The target was DNA sulfur modification protein DndE, from bacteria.

Target sequence: MTIETVRLSEKAKTQLILLKRKTGIQNWNVLCRWGFCFSLRQPSIPPLEKILTDSSIEMTWKVFAGAHPELYFALLVQRCHQDGLELSDKILTEQFKLHLHRGIAYLATHSKLTSIATLLHLIIDR

Starting binder: MSREEIEKLREELEKLMREFLKKVFGDFYDDFPVFSEVKSPSDIPREVKNEIYVVLAWKSAMEDEELDEEQLEQMIEVVKEHLKELEESQ

Backbone model:
Amino acid sequence: MTIETVRLSEKAKTQLILLKRKTGIQNWNVLCRWGFCFSLRQPSIPPLEKILTDSSIEMTWKVFAGAHPELYFALLVQRCHQDGLELSDKILTEQFKLHLHRGIAYLATHSKLTSIATLLHLIIDR
Amino acid sequence: MSREEIEKLREELEKLMREFLKKVFGDFYDDFPVFSEVKSPSDIPREVKNEIYVVLAWKSAMEDEELDEEQLEQMIEVVKEHLKELEESQ
Repeated sequence: MTIETVRLSEKAKTQLILLKRKTGIQNWNVLCRWGFCFSLRQPSIPPLEKILTDSSIEMTWKVFAGAHPELYFALLVQRCHQDGLELSDKILTEQFKLHLHRGIAYLATHSKLTSIATLLHLIIDR
Repeated sequence: MSREEIEKLREELEKLMREFLKKVFGDFYDDFPVFSEVKSPSDIPREVKNEIYVVLAWKSAMEDEELDEEQLEQMIEVVKEHLKELEESQ
């Protein structure tokens, strides 16, 4: 697997703690999947930035992806292809980190975030 | 809250979400088992539709989270609201 480990910045950890409190979702990986999917839906390419993954939160790709490790990876590859990016392991790994952190931030900073209902609304809203 | 009551709410949410997805995305939801068989990037369409992300996010919670009655009722209300909006726009 090109991506074996998922690591988070301290800022993302703080954002996930907020999301846990507001939604009652207990598992880091579920929240991370919601964030990742939300970022993949956004039409813009995530801005290049340095993200220091300096928090204590680390999980394997298998834990992150749950029952669908091949599908989550395939969706990343497809998004990078649509964005005109090289599909090297280095670029895929960096793009995953960018999408994951962007998605978590978008959900956590959303002005309407109050509950799991708000989170679901954000995901299913067209 | 009993396990039976939680399971009834999960079944209701599943039905409502399936109805919503079929109305918004057409036959895509009926094709969802195909995505569960993905083994490599070459197995997915070159133009992935936004509905895949909706399905994955929702199923992620249903598969890996022990949602309580309040969480399930809140999610059910969101889907019902979206279904009502679709009916009013038609």

Every structure and binding outcome here is a prediction from a modeled interface, not a measurement.

The first variant combined K39R, Y53K and M75R. Binder K39 had grazed target E70, Y53 had rested against target C37, L40, R41 and L75, and M75 against target I116 and L120. The variant came out far behind the starting design in the prediction. It could not be placed reliably on the target, plausibly because two largely hydrophobic contact sites had received positive charges.

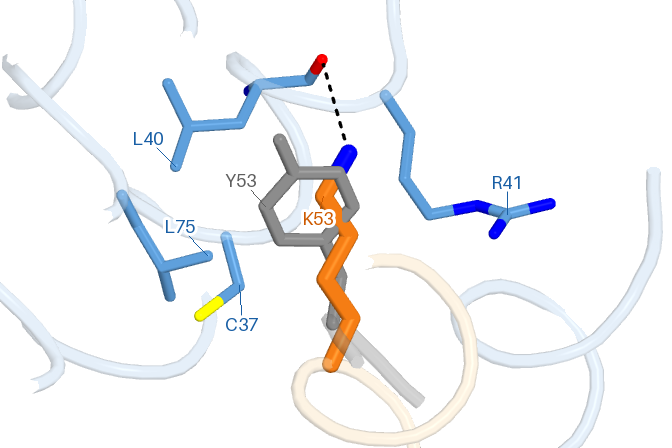
Y53K beside target C37, L40, R41 and L75, with the old side chain gray, the new one orange and target residues blue. Here and below, any dashes link polar atoms that lie close in one sampled model; the text goes by what most predictions agree on, which may be fewer bonds.

Q74F and V78E changed binder helix 5, where Q74 had touched target I116 and V78 had met target A117, L120 and H121. Predicted binding stayed about level with the start. F74 settled on target A117, while E78 only brushed it. New contacts elsewhere may have offset the lost packing.

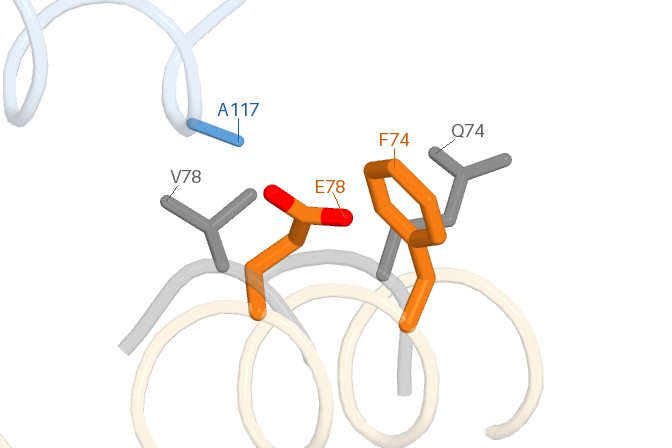
V78E and Q74F near target A117, with the old binder laid onto the new pose.

Next came P41L, R46D and L56E. In the binder's loop, P41 had contacted target F73, A74 and V77, and the R46 backbone had hydrogen-bonded to target Q78 and Q82. L56, in helix 4, had met target H68, L71 and Y72. Together the mutations were predicted to weaken binding greatly. The binder shifted, D46 lost steady contact, and E56 lay against target L71, Y72 and L75, probably a costly environment for a carboxylate.

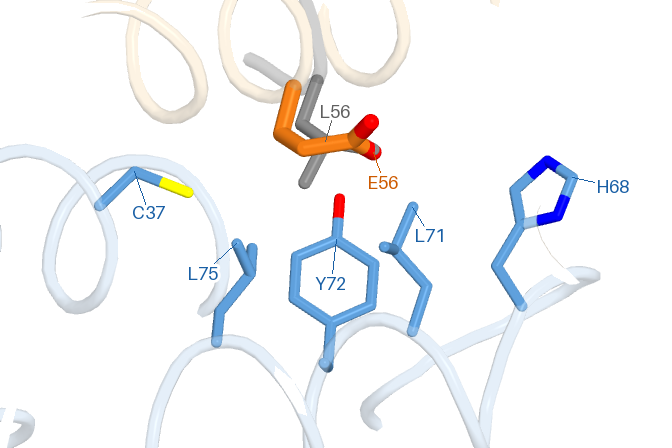
L56E among target C37, H68, L71, Y72 and L75.

R46K and L56V revisited two of those positions, one facing target Q78 and Q82, the other H68, L71 and Y72. The prediction was essentially unchanged from the start. K46 made only glancing contact, but V56 fitted against target C37, L71, Y72 and L75, suggesting that this patch could accept a smaller hydrophobic residue.

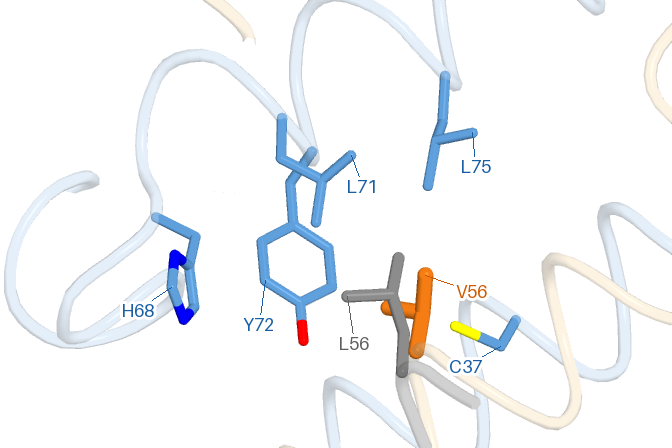
L56V with target C37, H68, L71, Y72 and L75.

Y53L and V78K replaced the tyrosine lying on target C37, L40, R41 and L75 and the valine on target A117, L120 and H121. This variant roughly tied with the start in the prediction. L53 kept the tyrosine's partners, so the aromatic ring seemed dispensable, and K78 still reached target A117 and H121.

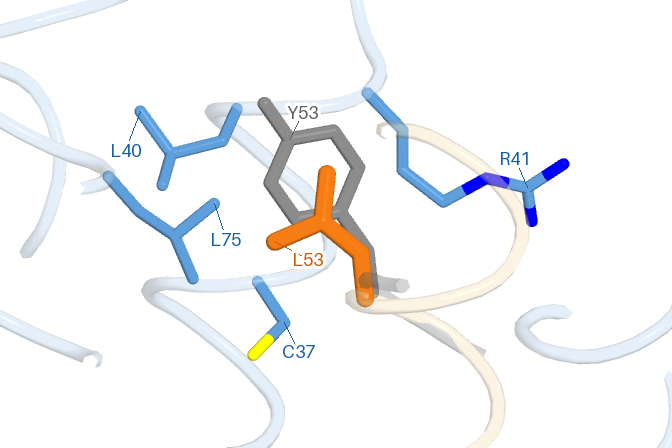
Y53L against target C37, L40, R41 and L75.

Another variant joined P41A, Y53L and V54N. Binder P41 had sat on target F73, A74 and V77, Y53 on the patch around target L40, and V54 on target I123 and I124. It came out behind the start in the prediction. A41 moved to target V77 and Q78, L53 held its patch, and N54 hydrogen-bonded to target R41 and the I124 backbone. The new bonds may not have repaid the cost of taking a polar group out of water, although no mutation was isolated.

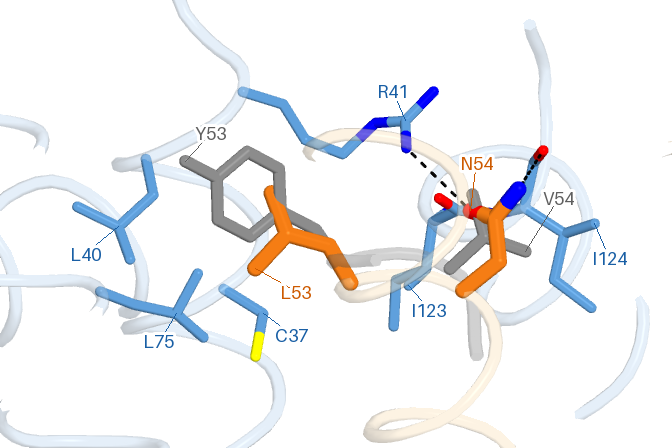
Y53L and V54N with target C37, L40, R41, L75, I123 and I124.

V54N was then paired with A61L, both in helix 4, where V54 had contacted target I123 and I124 and A61 had touched target W34. The pair was predicted to strengthen binding and was carried forward as the current lead. N54 hydrogen-bonded to target R41, L61 spanned target I25 and W34, and binder W58 gained contact with target L120. Fuller hydrophobic coverage by leucine was a plausible reason, though A61L was never tried alone.

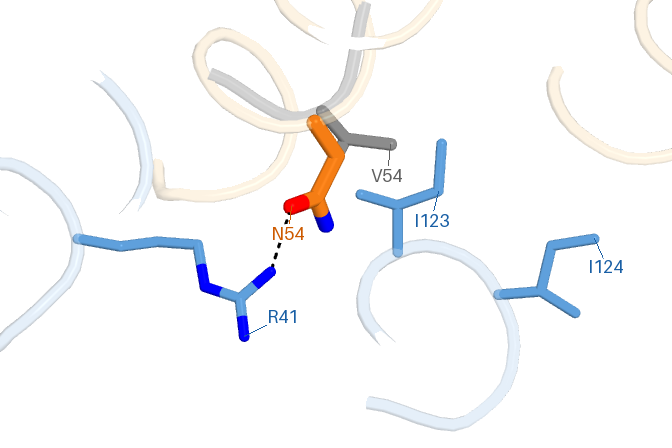
V54N near target R41, I123 and I124.

M17F, F35I and Y53V were made on that lead, in which M17 had touched target I123 and I124, F35 target L71, and Y53 the patch around target L40. The prediction put this variant behind. I35 and V53 retained their partners, but F17 only skimmed target I124. A poorer fit at position 17, or thinner packing from the two smaller residues, could have been responsible.

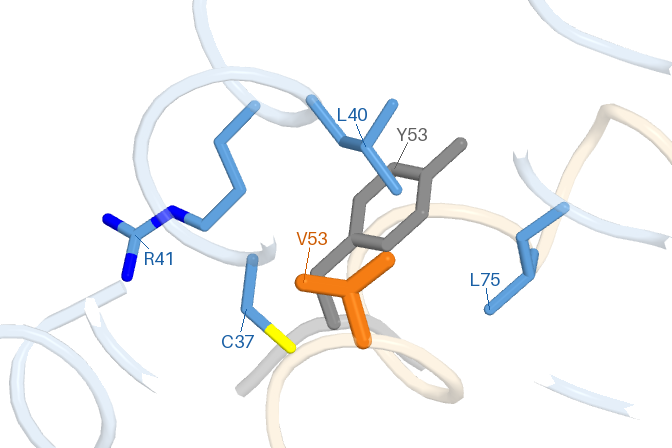
Y53V facing target C37, L40, R41 and L75.

L56V, W58M and E63S all fell in helix 4. In the current lead, L56 had contacted target L71, W58 had covered target L120 and I123, and E63 had brushed target A67 and H68. Predicted binding weakened sharply. M58 touched target I124 instead, S63 had no lasting partner, and V56 remained well surrounded. Since L56V had been tolerated earlier, suspicion fell more on the other two mutations, perhaps on the loss of the broad indole ring.

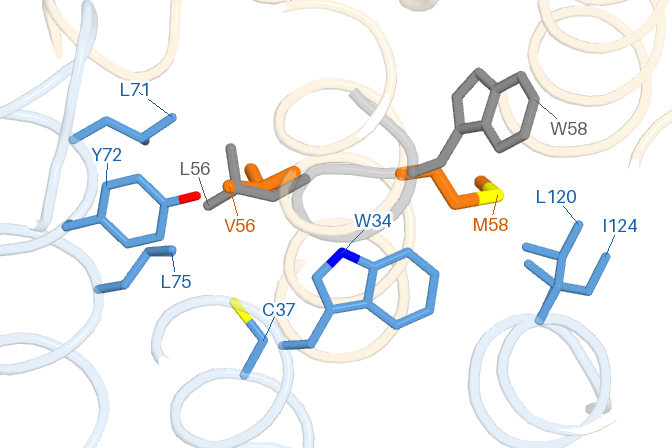
L56V and W58M with target W34, C37, L71, Y72, L75, L120 and I124.

P41A and Y53L returned as a pair, replacing the proline on target F73, A74 and V77 and the tyrosine beside target L40. The variant came out about even with the current lead in the prediction and was not kept. A41 met target V77 and Q78, with a backbone hydrogen bond to the latter, and L53 preserved its packing. Backbone bonds to target Q78 also appeared at binder I44 and vanished at P45 and R46, apparently an even trade.

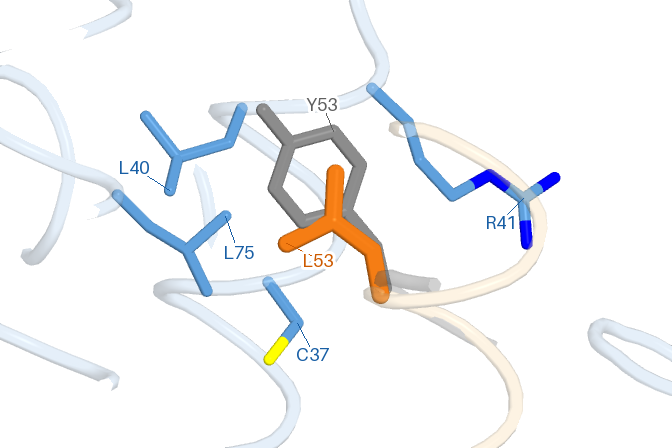
Y53L beside target C37, L40, R41 and L75.

The next variant carried F32D, V38F and E65L. Binder F32 had lacked a steady partner, V38 had touched target L71, and E65 had lain on target I25 and Q26 while hydrogen-bonding to Q26 and N27. It fell far behind the current lead in the prediction. The binder shifted, D32 grazed target H68, and F38 lost contact. L65 touched target I25, N27 and V30, but its side chain could not form hydrogen bonds, which likely contributed.

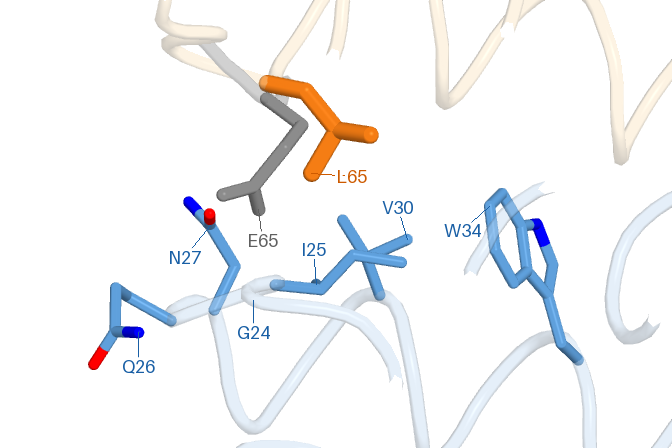
E65L near target G24, I25, Q26, N27, V30 and W34.

P41F and H82Y changed the proline on target F73, A74 and V77 and the helix 5 histidine on target H121 and I124. A large loss of binding was predicted. Y82 kept those neighbors, reached target D125 and hydrogen-bonded to target H121. However, F41 touched only target Q78, and binder I44 lost its packing on target A74 and Q78. The bulky phenylalanine may have unseated the loop.

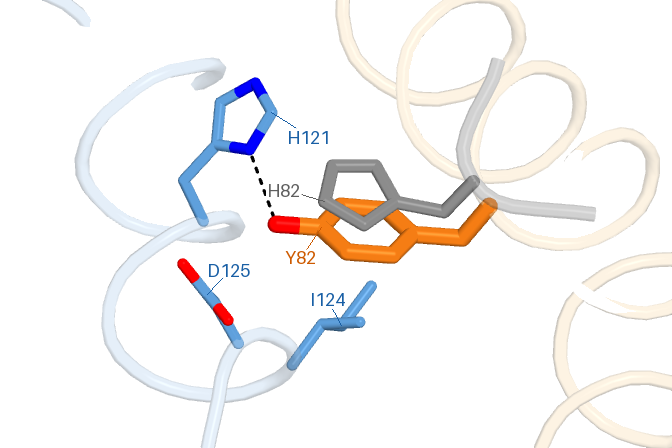
H82Y alongside target H121, I124 and D125.

R46K and E65N followed. The binder's R46 backbone had bonded to target Q78, and E65 to the backbone of target Q26 and N27 as well as the N27 side chain. This variant trailed the current lead in the prediction. K46 preserved its bond, whereas N65 made only faint contact with the target loop. Asparagine was probably too short, or lacked the charge, to replace glutamate there.

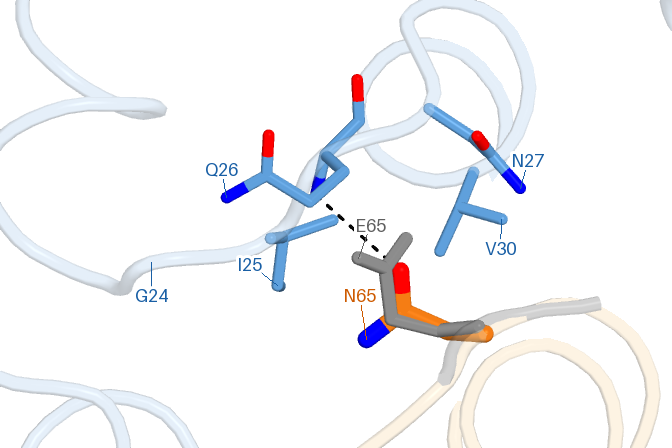
E65N near target G24, I25, Q26, N27 and V30.

P41A and Y53L were then combined with H82Q. Binder P41 had touched target F73, A74 and V77, Y53 the patch around target L40, and H82 target H121 and I124. The variant came out ahead in the prediction and became the current lead, with all three mutations retained. A41 and L53 behaved as they had as a pair, while binder Q82 lay against target I124 and hydrogen-bonded to target D125. Because the pair alone had made little difference, the gain pointed to H82Q in this background, possibly through that new bond.

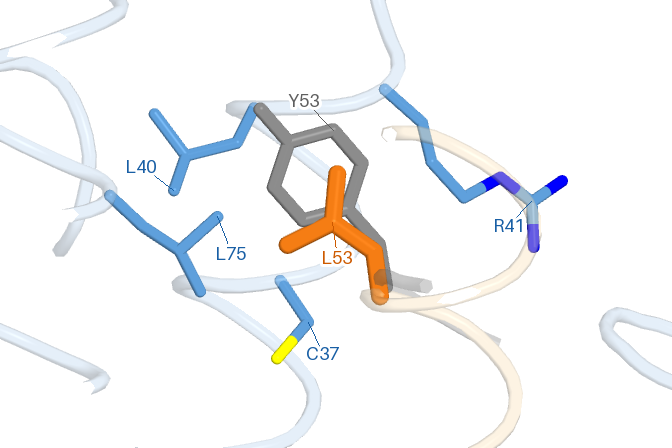
Y53L among target C37, L40, R41 and L75.

E37K, Q71L and S89E came next. Binder E37 and S89 had made no steady contact, while Q71 had touched target G24 and I116 and hydrogen-bonded to the backbone of target T23 and G24. These mutations were predicted to weaken binding. K37 and E89 remained unengaged, and L71 kept the packing without the bonds, whose loss was the likeliest explanation.

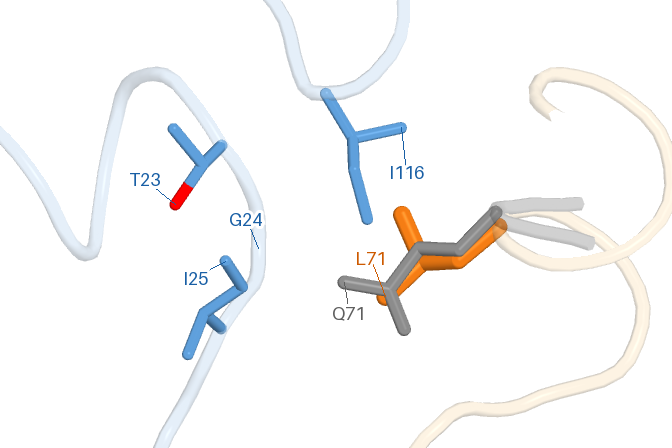
Q71L beside target T23, G24, I25 and I116.

V38A, R46P and W58F replaced a valine on target E70 and L71, an arginine grazing target Q78 and Q82, and a tryptophan on target L120. Predicted binding hardly moved, and the current lead stayed. All three new residues made only light contact, with F58 near target W34, L120 and I123. The contacts did not explain why the looser packing cost so little.

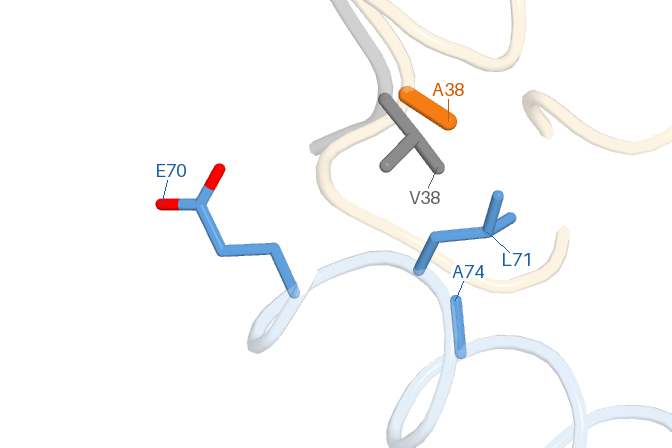
V38A next to target E70, L71 and A74.

K49R and S89E altered a lysine that had hydrogen-bonded to target Q82 and a serine with no regular partner. The prediction was about the same as for the current lead, so neither was kept. R49 maintained the bond and reached target L75, and E89 formed a salt bridge with target R126. Binder V24 lost its contact with that arginine, so gains and losses may have canceled.

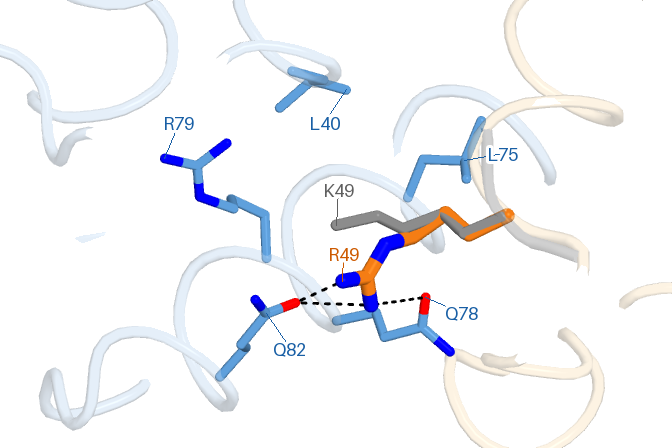
K49R with target L40, L75, Q78, R79 and Q82.

F32W, F35Y and K59D were tried together. Binder F32 had lacked steady contact, F35 had touched target L71 and made a backbone hydrogen bond to target H68, and K59 had leaned on that histidine. The variant landed far behind in the prediction. W32 and Y35 merely brushed target L71, and although D59 hydrogen-bonded to target H68, binder M17, V24 and V38 each lost a contact. The changes may have loosened packing well beyond the mutated sites.

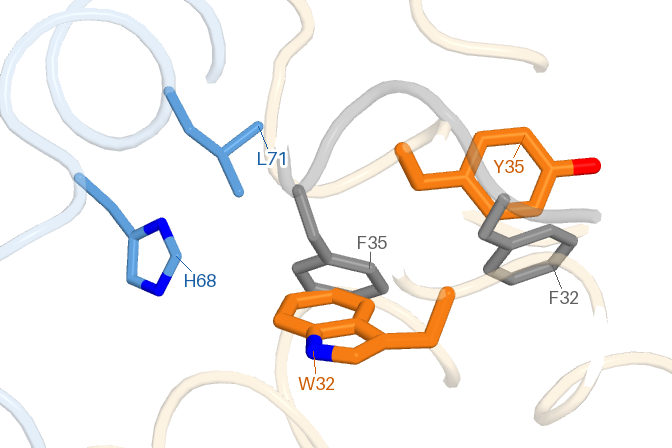
F35Y and F32W near target H68 and L71.

The best design overall carried P41A, Y53L, V54N, A61L and H82Q, and it came out far ahead of the start in the prediction, with a confidently modeled interface.

Final binder: MSREEIEKLREELEKLMREFLKKVFGDFYDDFPVFSEVKSASDIPREVKNEILNVLAWKSLMEDEELDEEQLEQMIEVVKEQLKELEESQ

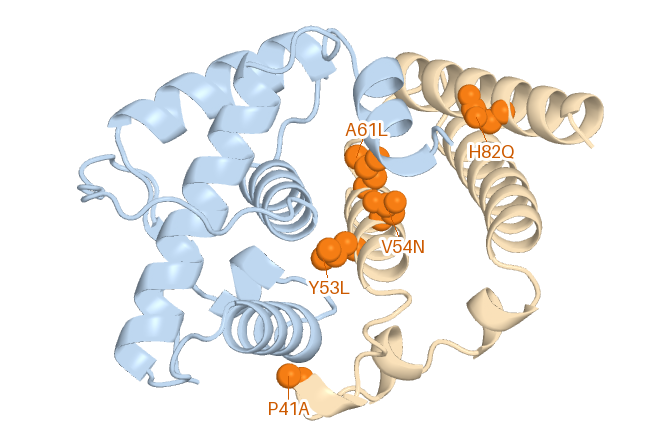
The whole final complex, with the target pale blue, the binder pale orange and side chains that differ from the start as orange spheres.

For this target, the predictions favored a largely hydrophobic face on binder helix 4: leucine or tyrosine at 53 against target C37, L40, R41 and L75, an aliphatic residue at 56 by target L71 and Y72, an aromatic at 58 near target L120, and leucine at 61 on target I25 and W34. Binder F35, I44 and M75 extended that packing, and proline or alanine suited loop position 41.

Around this core, the predictions favored polar side chains able to reach specific partners: binder Q71 for the backbone of target T23 and G24, and binder Q82 for target D125. Binder N54 bonded to target R41 but came out ahead only alongside L61. Glutamate fared best at 65, although its bonds to the target loop were not among the final contacts.

Variants fared badly when they put charges into the hydrophobic sites at 53, 56 or 75, added bulk at 41, or replaced the hydrogen-bonding side chains at 65 or 71. Those are the changes the predictions argued against, with the caution that each was tried alongside other mutations.